Designing a helical minibinder against an Actinomadura Wbl-type protein

An acidic surface poses a problem of balance: a partner must cover its nonpolar patches while accommodating the carboxylates around them. The site on this target, a 4Fe-4S Wbl-type domain-containing protein from Actinomadura, mixed glutamates and an aspartate with aliphatic side chains, a tyrosine and an arginine.

Target sequence: MTVHPSKLSLTSREALGFTEAECLYDPELHTGPEAVDESPEEEAARHLIATEVCLACPLLGQCLRRAVAGSPEPGIWGTFDAESLTAIIDDGNTADHALSEVA

Starting binder: SNIDVMSFEEIDELLNELEDILNSIKDKSTPEYKHAMRLAQILKRLVRKQIAMEKPSKAMLKITRRYLKRLVKAVVALQ

The two are predicted to dock like this:
């Protein structure tokens, strides 16, 4: 699975061009808290906040290209959850299609 | 103040205070400042939507409190 940008090591972020990703400040916002169980409603609420952060991220397009090029791990990537991106990939669509769907 | 017991209305008031603090900070060019201001604005929009609702969401309240605590820490670090 492709690692979410918020979880990349410093070396990997520099190598892959993700040093300015907004998700670095609150990784758990995008991939979920490890220590706390969330209800589906709590997950949806966190998703809304993560989506707003992605909309402000200068690397949104690059994030979507990374996700579509591989098998994105669970989390919010460029406003999409990984499952939605997997469906786009399985339909034979591209990162440009995903980018056109961004609100 | 204890964020874990705040209502949406009390959170809105704290967000206004945090924005006033952020507006007073001289160096607005740092990534840390931009992140804090963005998170404050996002939470404020979401909270005001909840206040306008007939039945505000308990899940949204819990999540808002979580990220408000992180915002407070970020604002304190900028001072």

The 79-residue binder met the site with helices 2 and 3. All structures and binding effects came from computer models and their evaluation, not from experiment. Each trial mutated the parent, the best binder so far, and was compared with it.

Trial 1. H35M replaced a helix 2 histidine that rested against target Y25. The mutation was expected to hurt binding. Methionine kept that contact, and binder I42 reached target I49, so the contacts offered no clear explanation.

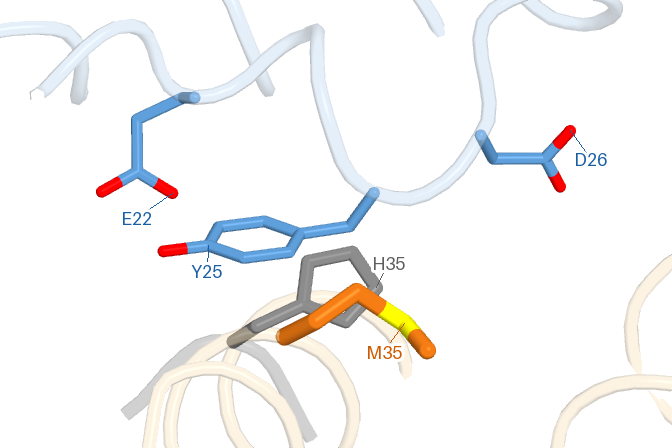
Binder mutation H35M beside target E22, Y25 and D26, with the old side chain gray, the new one orange and target residues blue. Throughout, dashed lines are the polar contacts of just the one model drawn; a bond that most other predictions lack is treated as absent in the text.

Trial 2. I63M altered a helix 3 isoleucine lying against target E42, A45 and R46. This, too, was expected to hurt. Methionine retained only R46, and despite gains elsewhere, binder R66 lost its salt bridge to target E38. The branched isoleucine probably fitted this surface better.

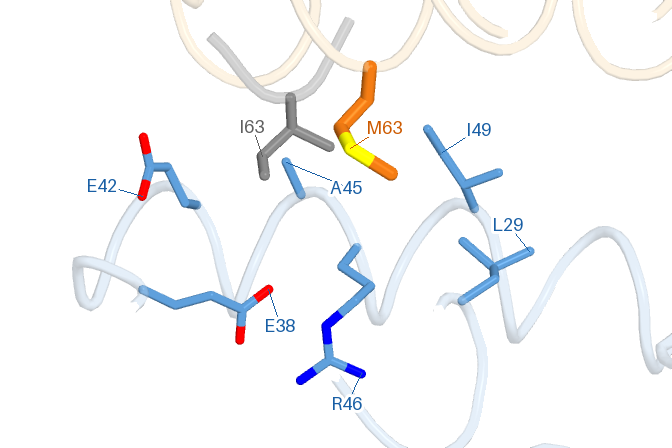
I63M with target E42, A45, R46 and their neighbors.

Trial 3. H35L put leucine in place of the histidine touching target Y25. Binding was expected to suffer badly, and no reliable pose emerged. Together with the methionine result, this hinted that position 35 benefited from a polar group.

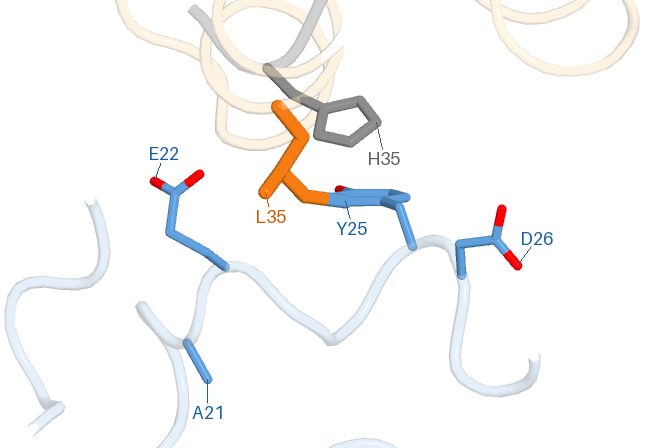
H35L with target A21, E22, Y25 and D26.

Trial 4. A59V enlarged a helix 3 alanine that met target E41 and E42. It was expected to make little difference, and the parent stayed. Valine touched the same glutamates, apparently finding room but nothing more to grip.

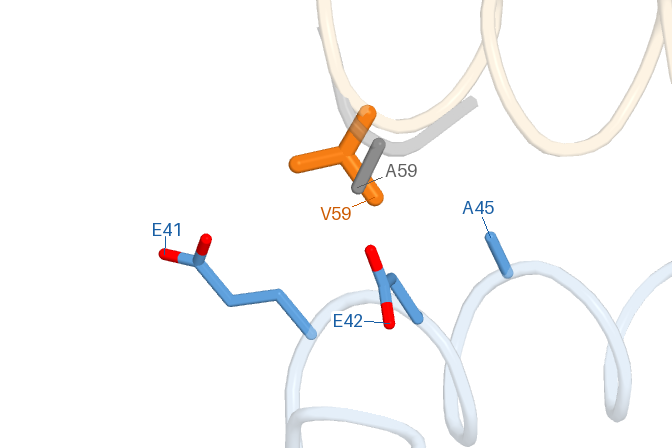
A59V with target E41, E42 and A45.

Trial 5. R38E reversed a helix 2 charge that paired with target E22, on a side chain also touching A56, while A59L enlarged the alanine beside target E41 and E42. The pair was expected to hurt severely. The complex could not be modelled with confidence. Repulsion from E22 was plausible, although the leucine may have contributed.

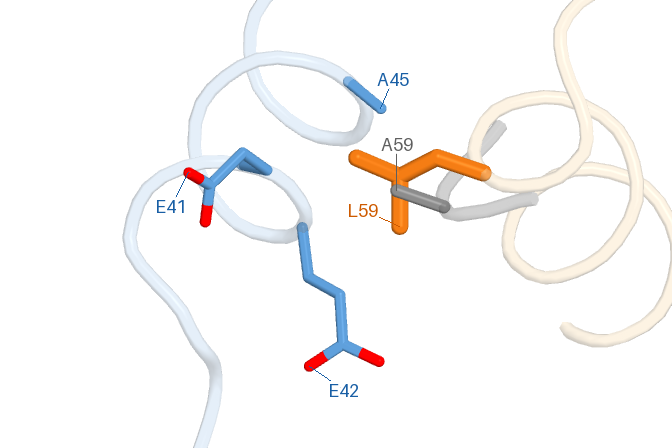
A59L with target E41, E42 and A45.

Trial 6. E32A shortened a helix 2 glutamate that grazed target Y25, and I63Y replaced the isoleucine on target E42, A45 and R46. Together they were expected to hurt. The binder shifted: its A32 made no lasting contact, Y63 met target L29, R46 and I49, and R66 parted from target E38. The ring may have been too bulky for the original seating.

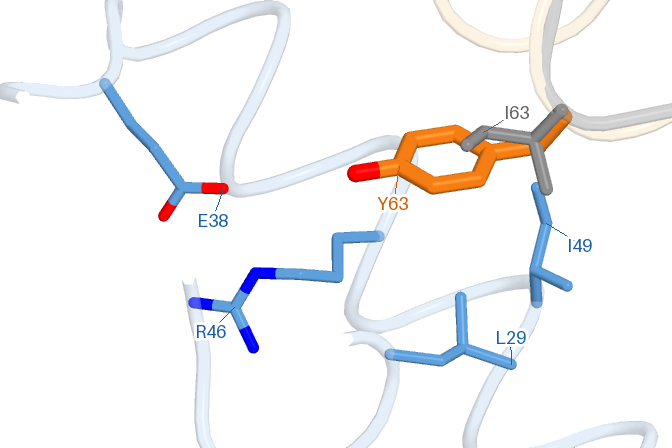
I63Y with target L29, E38, R46 and I49, the old binder overlaid on the new pose.

Trial 7. A59V, beside target E41 and E42, returned with R66H, which removed a helix 3 arginine bridged to target E38 and close to R46. The expected harm was large. Valine kept its neighbors, but histidine traded the salt bridge for a hydrogen bond to target E28. Since A59V alone had been neutral, losing the arginine was the likelier cause.

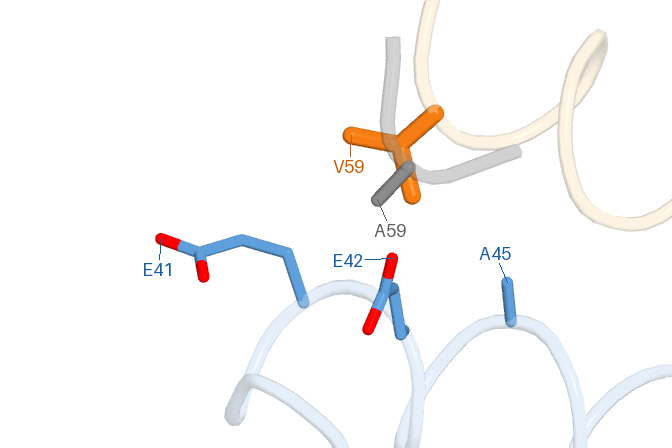
A59V with target E41, E42 and A45.

Trial 8. Y67N exchanged a helix 3 tyrosine resting on target L29 for a smaller amide. The change was expected to hurt. Asparagine only brushed target L29 and I49, perhaps lacking the reach to cover either.

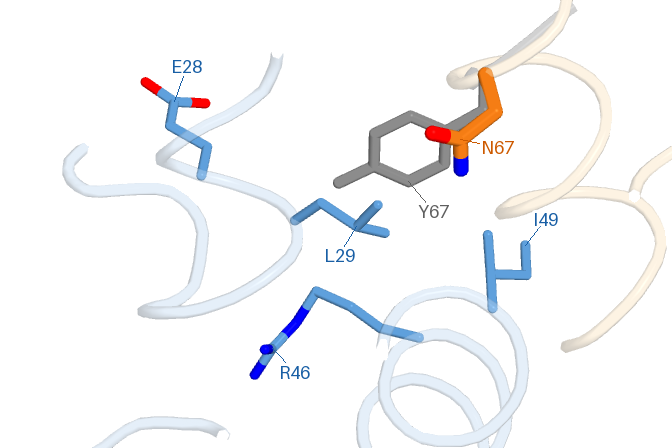
Y67N with target E28, L29, R46 and I49.

Trial 9. P31L, R38Y and L46R all changed helix 2, where the proline skimmed target Y25, the arginine engaged E22 and A56, and the leucine covered I49. The combination was expected to hurt greatly and gave no dependable pose. Removing a salt bridge and placing charge on a nonpolar patch were both possible causes.

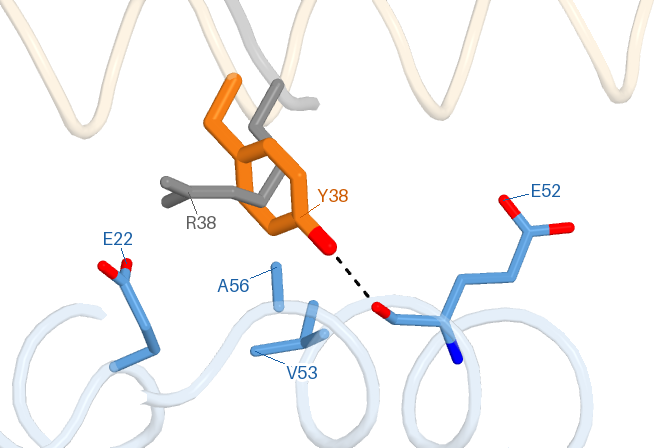
R38Y with target E22, E52, V53 and A56.

Trial 10. L46F gave an aromatic ring to the position covering target I49. It was expected to help, and this design became the parent. Phenylalanine spread across target L48, I49 and E52, probably burying more nonpolar surface than leucine could.

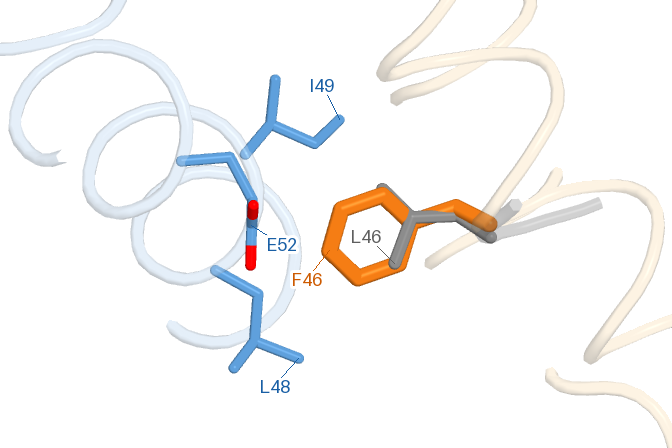
L46F with target L48, I49 and E52.

Trial 11. L43I altered a helix 2 leucine at the fringe of target I49, and Y67E replaced the tyrosine, which now touched target D26, L29 and R46. The pair was expected to help, and both were carried forward. Neither new residue explained the gain: I43 had no stable contact, and E67 sat near the like charge of target D26. The benefit may have been indirect, as binder M60 and I63 reached target I49 and H35 hydrogen-bonded to target E22.

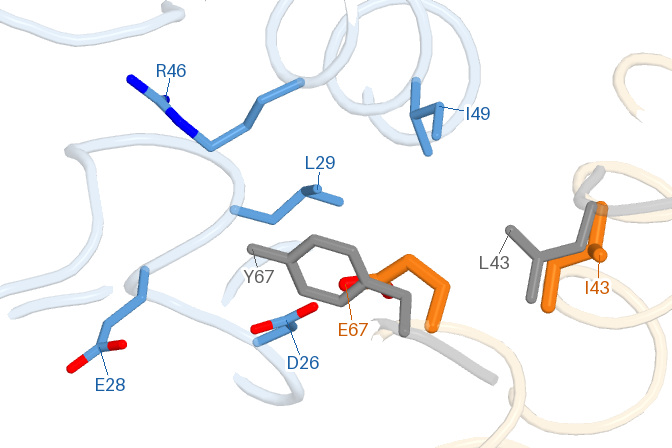
Y67E and L43I with target D26, E28, L29, R46 and I49.

Trial 12. E67F removed the carboxylate near target D26. The substitution was expected to hurt considerably. Phenylalanine contacted target D26, L29 and R46, but binder M60 left target L48, I63 left target I49, and R70 lost a hydrogen bond to the backbone of target Y25. The ring possibly gained its contacts at its neighbors' expense.

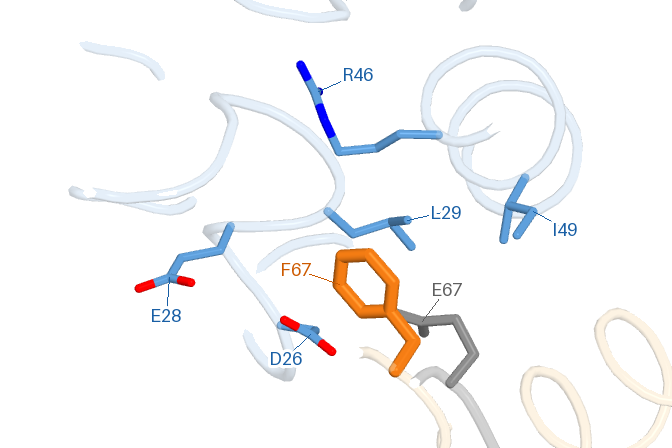
E67F with target D26, E28, L29, R46 and I49.

Trial 13. A59L, K62S and I63E changed three helix 3 residues: the alanine on target E41 and E42, the lysine paired with E42, and the isoleucine on R46 and I49. They were expected to do substantial harm. Leucine preserved its contacts, serine held none, and glutamate kept only I49. Losing a cation and adding an anion probably suited this acidic region poorly.

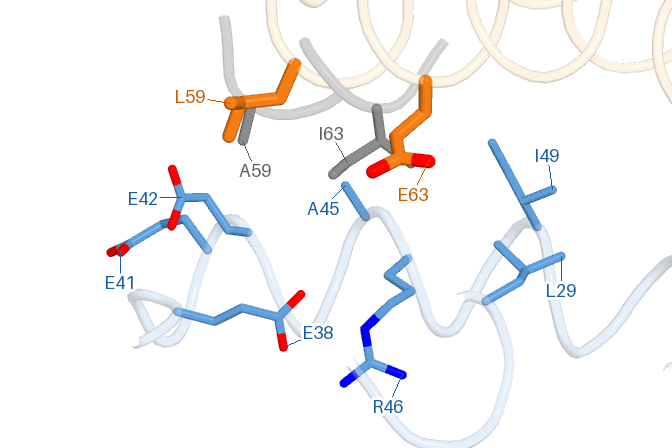
I63E and A59L with target E41, E42, R46, I49 and nearby residues.

Trial 14. P31R and H35Y replaced the proline bordering target Y25 and the histidine engaging E22 and Y25, while A74K lengthened a helix 3 alanine with no regular partner. The trio was expected to help and entered the parent. R31 and K74 hydrogen-bonded to the target backbone at T19 and Y25, respectively, and Y35 lay against target E22, Y25 and V53. Broader coverage and added positive charge could both have mattered, but no mutation was tested alone.

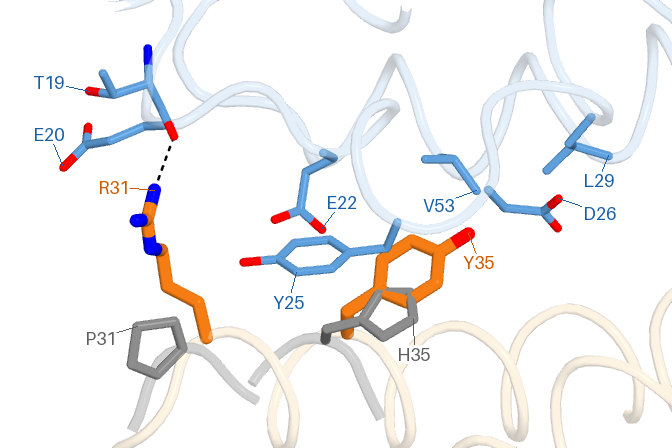
H35Y and P31R with target T19, E22, Y25, V53 and surrounding residues.

Trial 15. F46D replaced the ring on target L48, I49 and E52, and E67D shortened the glutamate touching L29 near D26. Together they were expected to hurt heavily. D46 scarcely reached target I49, and D67 just skimmed L29 and I49. Exchanging nonpolar cover for a charge near target E52 was a likely cost.

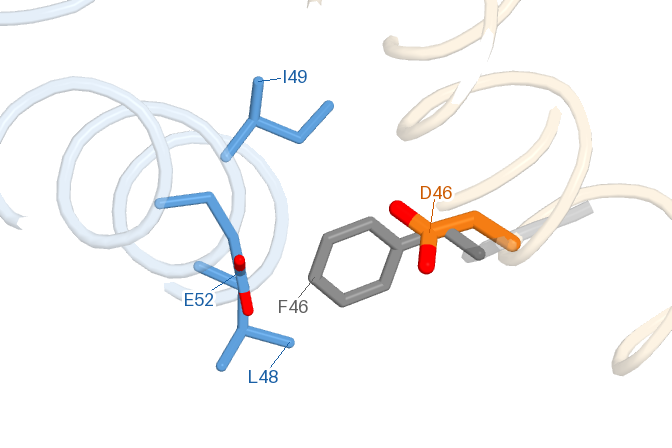
F46D with target L48, I49 and E52.

Trial 16. E67Q neutralized the glutamate beside target D26 and L29. It was expected to hurt. Glutamine kept L29 and hydrogen-bonded to D26, so its own contacts did not account for the decline. Farther away, binder R31 released the backbone of target T19, and Y35 exchanged target E22 for R13 and L24.

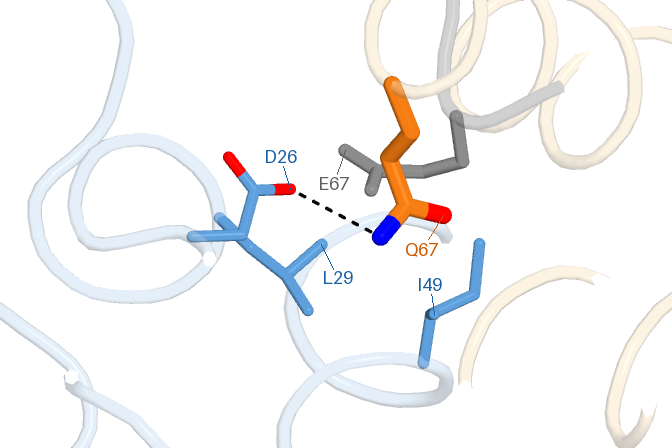
E67Q with target D26, L29 and I49.

Trial 17. Y35S and E67A trimmed the tyrosine on target E22, Y25 and V53 and the glutamate near D26 and L29. The pair was expected neither to help nor to hurt appreciably, so the parent was retained. Alanine made no persistent contact, but serine touched target Y25 and hydrogen-bonded to its backbone. Binder K34 and R38 also met Y25, perhaps compensating for the missing ring.

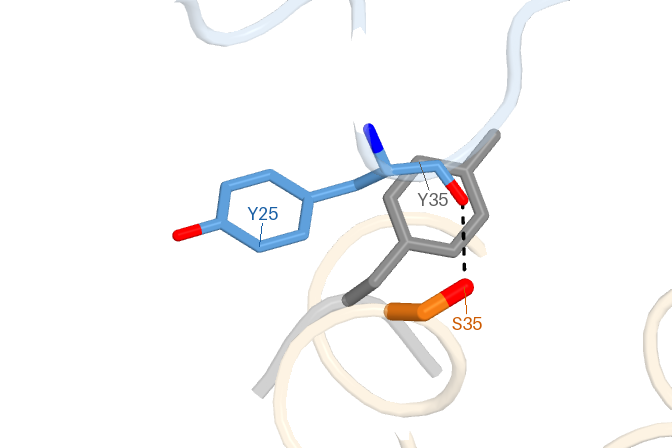
Y35S with target Y25, the old binder overlaid on the new pose.

The best design came from trial 14 and carried P31R, H35Y, L43I, L46F, Y67E and A74K. It had a confidently modelled interface and was expected to bind far better than the starting design.

Final binder: SNIDVMSFEEIDELLNELEDILNSIKDKSTREYKYAMRLAQIIKRFVRKQIAMEKPSKAMLKITRRELKRLVKKVVALQ

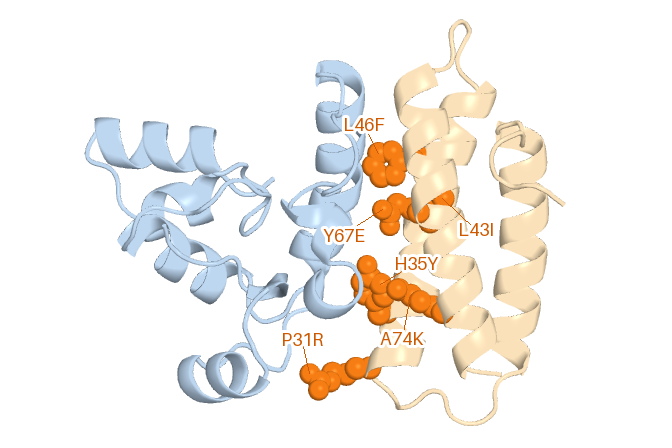
The final complex, with the target pale blue, the binder pale orange and side chains differing from the start as orange spheres.

For this target, the predictions favored a nonpolar center ringed by cations. Phenylalanine at binder position 46, over target L48, I49 and E52, was the only gain traced to a single mutation. Binder I42 and M60 extended that center, while isoleucine suited position 63 and alanine or valine sufficed at 59. Around them, binder R38, R45, K62 and R66 paired with target E22, E52, E42 and E38, respectively, and binder R70 with target D26 and E28.

Near target Y25, the predictions favored R31, Y35 and K74 as a group. Position 35 appeared to prefer a side chain with a hydrogen-bonding group over leucine or methionine. At 67, glutamate outperformed glutamine and phenylalanine for reasons that remained unclear, although alanine was tolerated alongside S35. Designs that removed salt-bridging cations or put charges at 46 or 63 fared poorly, always with other mutations present, so these were changes to avoid provisionally.